User: The target is the molybdopterin synthase sulfur carrier subunit from Alphaproteobacteria.

Target sequence: MNLKYFAWIAEIIDKREESLEIPSGIETIGQLIDYLSSIDEAYKKAFEKRKSIKFAVNRVLVNENELISKADEVAFFPPMTGG

Starting minibinder: QNHHHGRFTDDDAPTLFEVVAYMLEAGKVDSAMEYIQSAYFSMNPENRKIFRKHGNVFLRELAEKYGLDEFLKYADSDEPYEYIIQLMEKLKNQ

This is the structural model for those sequences.
Amino acid sequence: MNLKYFAWIAEIIDKREESLEIPSGIETIGQLIDYLSSIDEAYKKAFEKRKSIKFAVNRVLVNENELISKADEVAFFPPMTGG
Amino acid sequence: QNHHHGRFTDDDAPTLFEVVAYMLEAGKVDSAMEYIQSAYFSMNPENRKIFRKHGNVFLRELAEKYGLDEFLKYADSDEPYEYIIQLMEKLKNQ
Repeated sequence: MNLKYFAWIAEIIDKREESLEIPSGIETIGQLIDYLSSIDEAYKKAFEKRKSIKFAVNRVLVNENELISKADEVAFFPPMTGG
Repeated sequence: QNHHHGRFTDDDAPTLFEVVAYMLEAGKVDSAMEYIQSAYFSMNPENRKIFRKHGNVFLRELAEKYGLDEFLKYADSDEPYEYIIQLMEKLKNQ
């Protein structure tokens, strides 16, 4: 799975992109966030603000319940909205 | 934190346009439009001044990248948002 991080998310994780092998049973972006948060404190810190994060799957804007596969690219970026 | 209500700075604008470009490069015009429209319509007048500054640069970059030279004359306008949307609509219809 290819992961891409923008702005303050990339700063906290200290990566702009990576390729990770994702365990079986992770089927949504929400489950992916939970997994990443469990394996490293940098991810846990970044995703403490997950309500202030937008997502894309294969560059299509989506929500946290979007289904994902191991071949997908998942991106995380700020909403850039005033509220 | 740049997700504060009403906050949009010179540090935020490059990221906004970087994400828009990321989506456009894969032909995901509808997602790019949704993202920039959501941001723009939440902006107050002060935020829109910052958007204008960076948006004119972005409009020029898009026009050059996609060979849409008819948009270059608008890159110094007061309303780069409107022309960025028009450019994206043209990409969608190609």

All structures and outcomes here are computed, with each replacement's effect inferred from a predicted interface score rather than measured.

What does S31->W + S38->L do to the binder? S31 touches target V60 and L61 and hydrogen-bonds to the L61 backbone; S38 has no steady contact.

Reply: The mutant is far inferior to the start by the score, and the model cannot place it reliably. Tryptophan may be too bulky for serine's spot, though either replacement could be responsible.

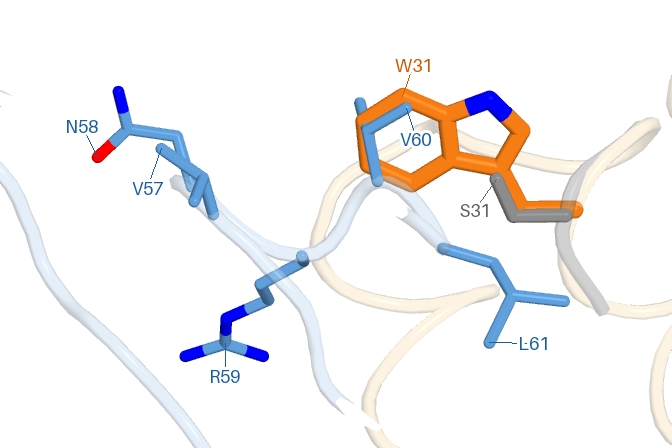
S31->W overlaid on the earlier pose near target V60 and L61, with the old side chain gray, the new one orange and target residues blue. In every panel, a dashed line is a polar contact in that particular model; the discussion ignores those that don't recur across predictions.

User: And M23->F + N56->Q? M23, in the first helix, lies against target L61 and F77; N56 makes no lasting contact.

Reply: The modelled interaction gets much weaker. F23 adds target A56 and R59, but binder E25 loses its salt bridge to R59, and binder Y35 trades target P79 for M80. The rigid ring may disturb its neighbors.

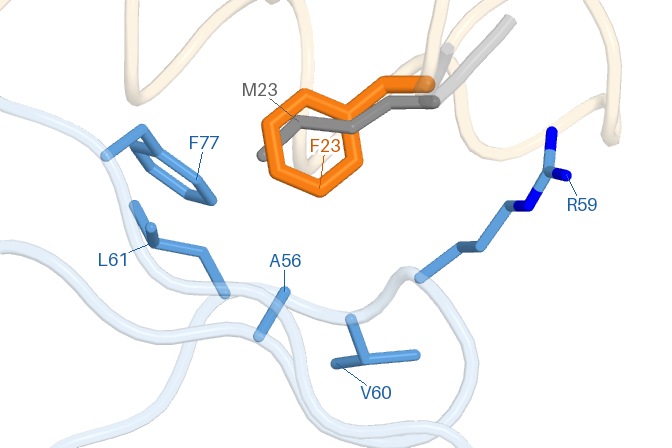
M23->F among target A56, R59, L61 and F77.

User: What about E18->L + A26->M? E18 touches target F6 and forms a salt bridge with R16; A26 rests against target R59.

Reply: This is computed to be highly unfavorable, and the binding geometry becomes uncertain. Lost polarity at 18 or crowding at 26 could explain it.

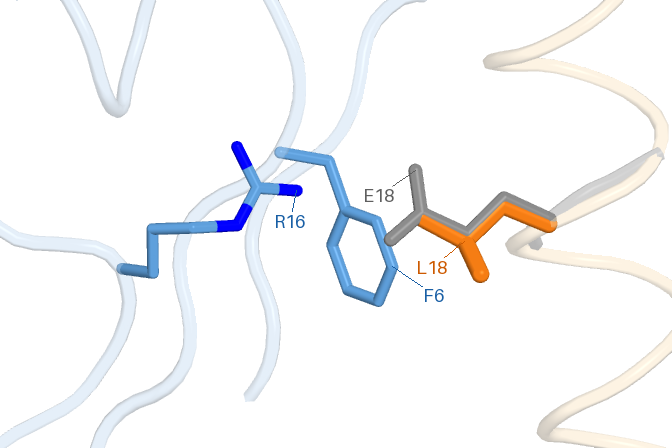
E18->L overlaid on the earlier pose beside target F6 and R16.

User: Suppose L16->N + E18->Q, where L16 touches target M80?

Reply: The score is essentially unchanged, so the start remains the incumbent. N16 still meets M80, where binder Y35 and F51 gain contact and T15 loses it. Q18 only grazes target F6 and has no salt bridge, suggesting that bridge is dispensable.

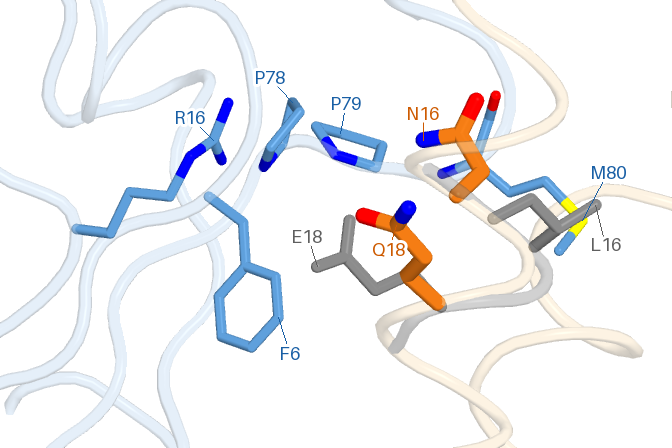
L16->N + E18->Q with target F6, R16 and M80.

User: How does D12->K + M23->F fare? D12 just brushes target M80, while M23 meets L61 and F77.

Reply: It is far inferior by the score. K12 still only brushes M80. F23 again reaches target A56 and R59 while binder E25 loses its bridge, and this recurrence points toward the phenylalanine.

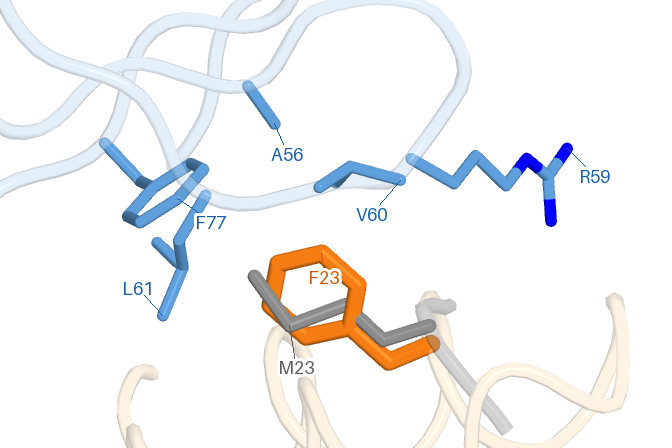
M23->F surrounded by target A56, R59, V60, L61 and F77.

User: And S31->A + S42->M? These second-helix serines hydrogen-bond to the target backbone at L61 and G82, respectively.

Reply: The modelled interaction weakens sharply, leaving no dependable arrangement. Neither new side chain can replace a hydroxyl's hydrogen bond, so small size at 31 may not be enough.

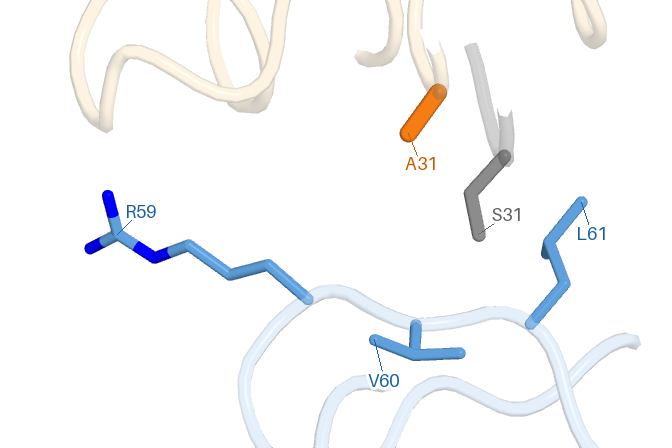
S31->A beside target R59, V60 and L61.

User: What about L16->V + S42->P? L16 meets target M80; S42 touches T81 and bonds to G82.

Reply: The pair is computed to be unfavorable. V16 keeps M80, but P42 loses steady contact and binder Y35 leaves target P79. Proline lacks the hydroxyl and may distort the helix.

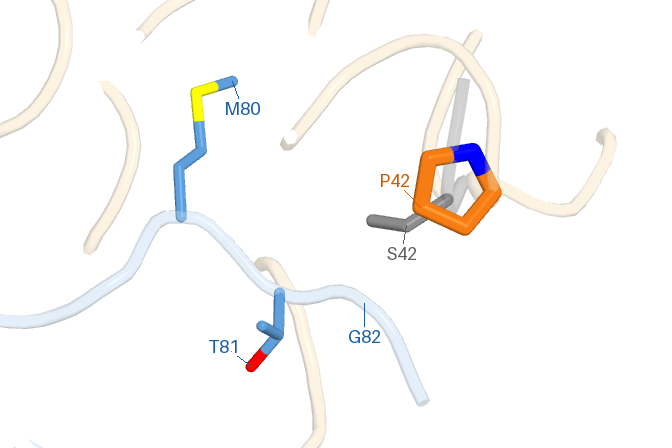
S42->P near target M80, T81 and G82.

User: Take E18->I + A39->L. E18 meets target F6 and R16, and A39 sits against M80.

Reply: By the score, it falls far below the incumbent. I18 keeps F6 without the bridge, L39 adds target T81, and binder Y35 loses P79. Leucine may crowd the target's tail, or position 18 may prefer a polar residue.

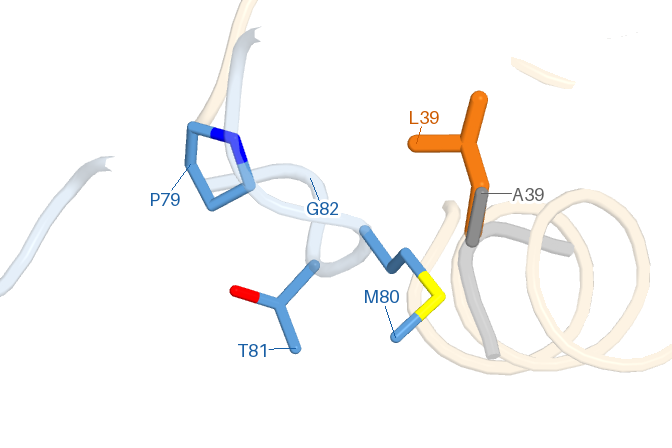
A39->L alongside target P79, M80 and T81.

User: What happens with V19->L + Y35->W? Both original residues touch target F77. V19 also meets F6, while Y35 meets P79 and hydrogen-bonds to the P78 backbone.

Reply: The modelled interaction becomes much weaker, with no trustworthy placement. Enlarging both may overfill the space around F77, and tyrosine's hydroxyl is gone.

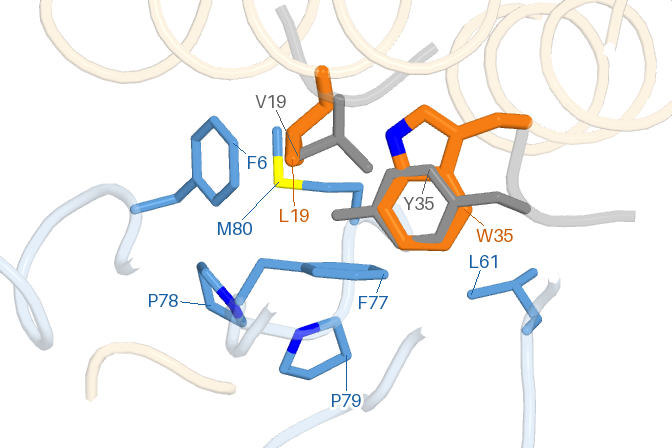
Y35->W + V19->L around target F6, F77, P78 and P79.

User: And Q1->N + K28->R? Q1 has no steady contact; K28, in a loop, leans on target R59 and V60.

Reply: The score holds about level. R28 keeps both contacts and adds a hydrogen bond to the target's N58 backbone, but the mutant does not displace the incumbent.

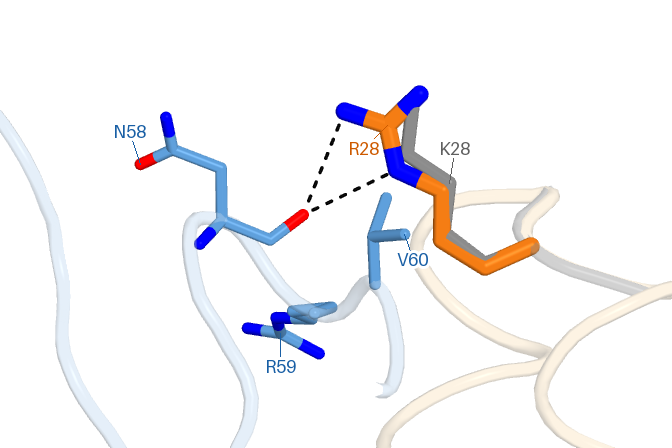
K28->R with target N58, R59 and V60.

User: How about Q1->E + V19->L, with Q1 free and V19 against target F6 and F77?

Reply: It is computed to be very unfavorable. L19 retains both rings, and binder Y35 gains target M80, so the contacts don't explain the drop. Since E1 stays unengaged, a poor leucine fit is the likelier cause.

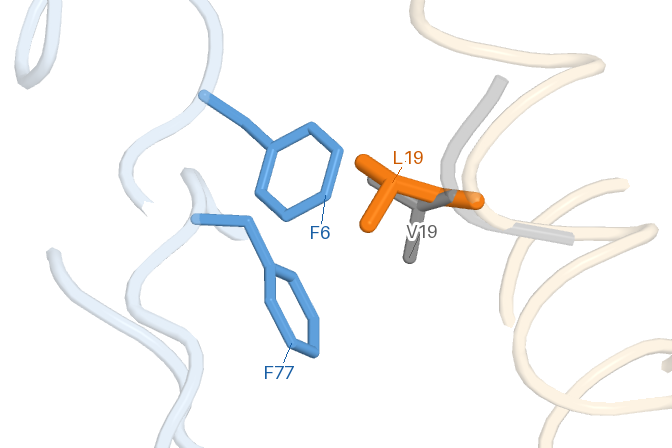
V19->L next to target F6 and F77.

User: And E18->R + S31->W? E18 pairs with target R16, and S31 bonds to L61.

Reply: The mutant is greatly inferior by the score, and its position on the target is unresolved. Arginine could repel R16, while tryptophan again removes the hydroxyl and adds bulk.

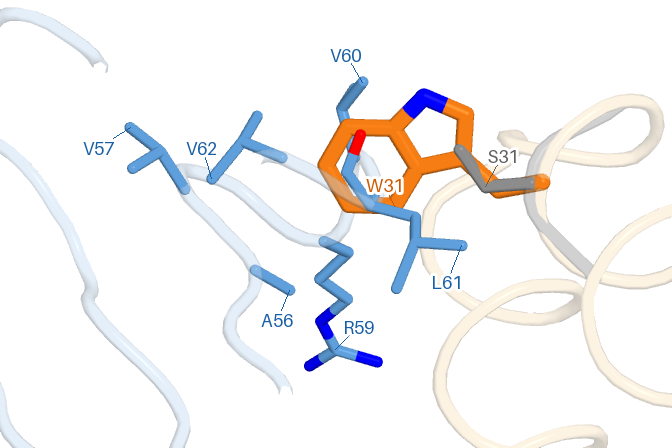
S31->W overlaid on the earlier pose near target R59, V60 and L61.

User: What does Y22->W + S38->E do? Y22 touches target K4, F6, R59 and A75, hydrogen-bonds to E73, and bonds to R59 through its own backbone. S38 has no steady partner.

Reply: The modelled interaction gets stronger, making this the incumbent. W22 gives up the E73 bond, keeps the rest and adds A56, while binder M23 loses target L61. E38 forms a salt bridge with target K54. The broader ring, the charge pair or both may help.

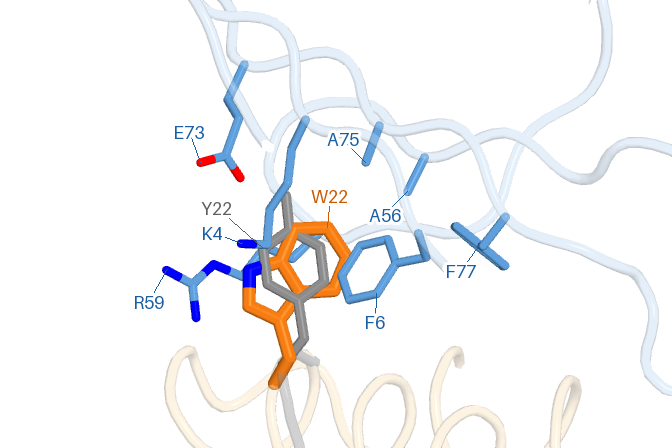
Y22->W among target K4, F6, A56, R59, E73 and A75.

User: On that background, what about Q1->N + H4->P? Neither holds on to the target.

Reply: The score barely moves and the incumbent stays. Both new residues remain unengaged.

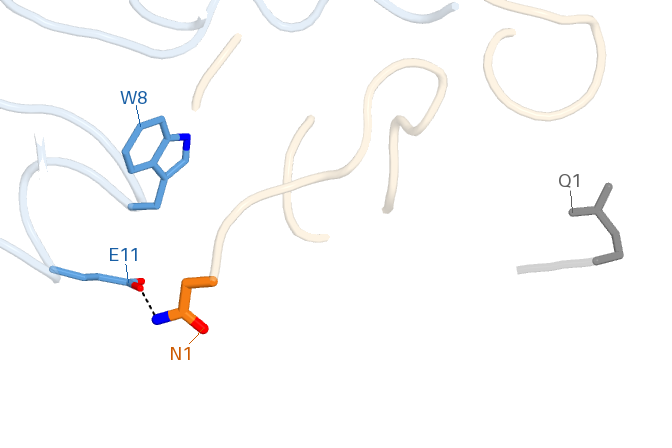
Q1->N, with the old binder overlaid on the new pose, near target W8 and E11.

User: And Q1->N + R7->K? Q1 is free, and R7 grazes target T81.

Reply: This is computed to be neutral and is not kept. N1 brushes target K49, K7 brushes G82, and binder G6 gains a backbone hydrogen bond with G82. These peripheral contacts seem to matter little.

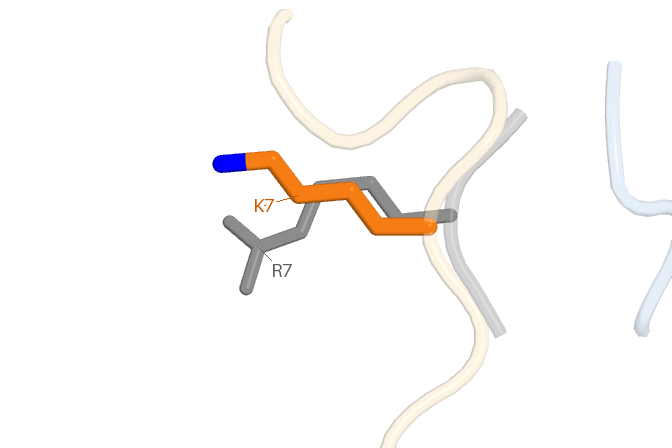
R7->K, with no target residue close enough to draw.

User: What about Q1->N + P14->D? Neither has a steady target contact; P14 lies early in the first helix.

Reply: It is superior by the score and becomes the incumbent. Neither new residue engages the target, so contacts offer no explanation. Earlier mutants carrying Q1->N were neutral, hinting at D14, whose negative charge could suit the helix's beginning.

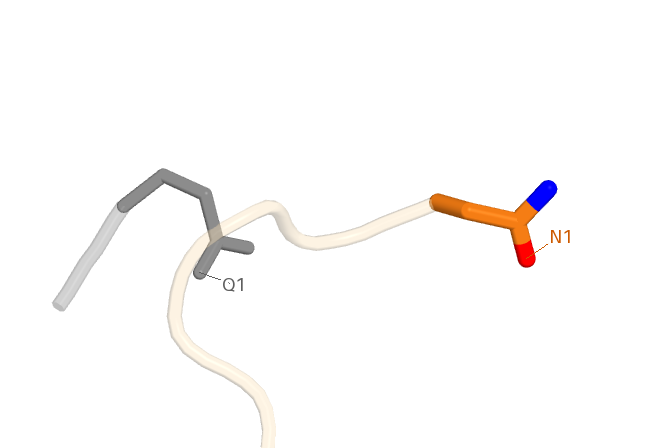
Q1->N, with the old binder overlaid on the new pose and no target residue close enough to draw.

User: And V19->W + W22->D? V19 meets target F6 and F77; W22 covers K4, F6, A56, R59 and A75.

Reply: The modelled interaction is far weaker, and no reliable complex emerges. Tryptophan probably crowds position 19, while aspartate puts a charge where a broad ring covered the target's strands.

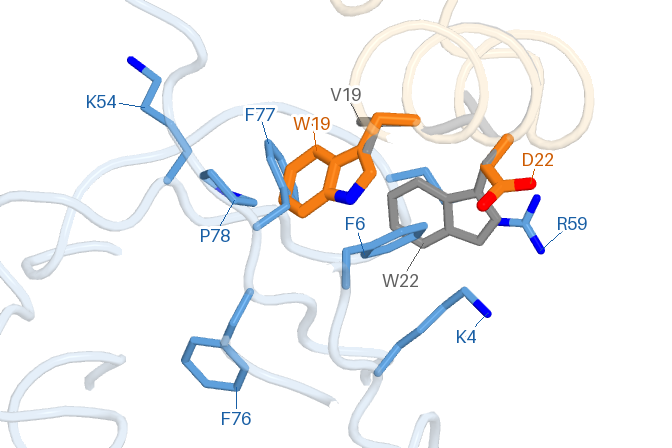
W22->D + V19->W overlaid on the earlier pose near target K4, F6, R59 and F77.

User: How does D12->N + A39->T do? Both original residues rest against target M80.

Reply: The mutant is inferior to the incumbent by the score. N12 only skims M80, T39 keeps it, and binder Y35 loses target P79. That loss also accompanied A39->L, so larger residues here may shift the target's tail.

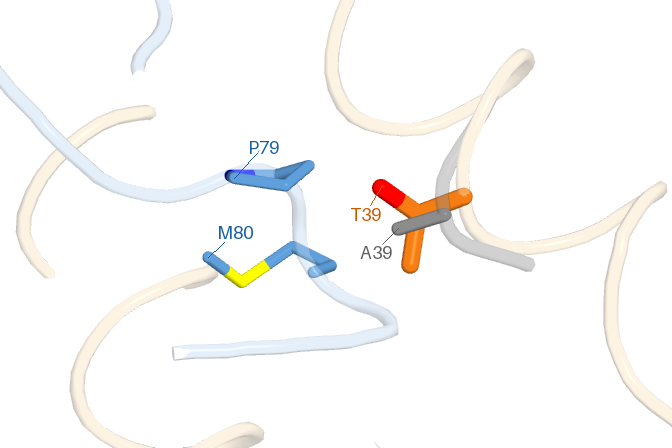
A39->T beside target P79 and M80.

User: Which design is best overall?

Reply: The incumbent, carrying Q1->N + P14->D + Y22->W + S38->E. It is far superior to the start by the score, with a confidently predicted interface.

Final sequence: NNHHHGRFTDDDADTLFEVVAWMLEAGKVDSAMEYIQEAYFSMNPENRKIFRKHGNVFLRELAEKYGLDEFLKYADSDEPYEYIIQLMEKLKNQ

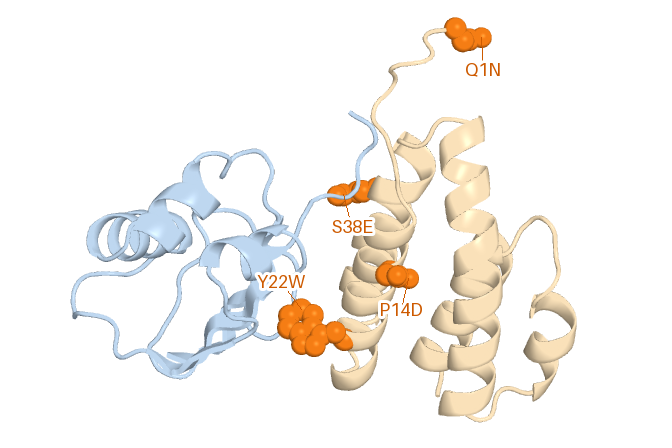
The final complex, with the target pale blue, the binder pale orange and side chains that differ from the start as orange spheres.

User: What does this target want from a binder?

Reply: The predictions favor a close-fitting hydrophobic center: binder V19, W22, M23 and Y35 over target F6, F77 and their neighbors, with a broad aromatic at 22. Around it, they favor serines at 31 and 42 for the target's L61 and G82 backbone, alanine at 39 against M80, and glutamates at 25 and 38 facing R59 and K54. Position 18 appears to accept glutamate or glutamine, and aspartate at 14 may help indirectly.

They disfavor extra bulk at 19, 23, 31 and 39, losing those serine hydroxyls, and hydrophobic or positive residues at 18. Because replacements came in pairs, each single-position preference remains an inference.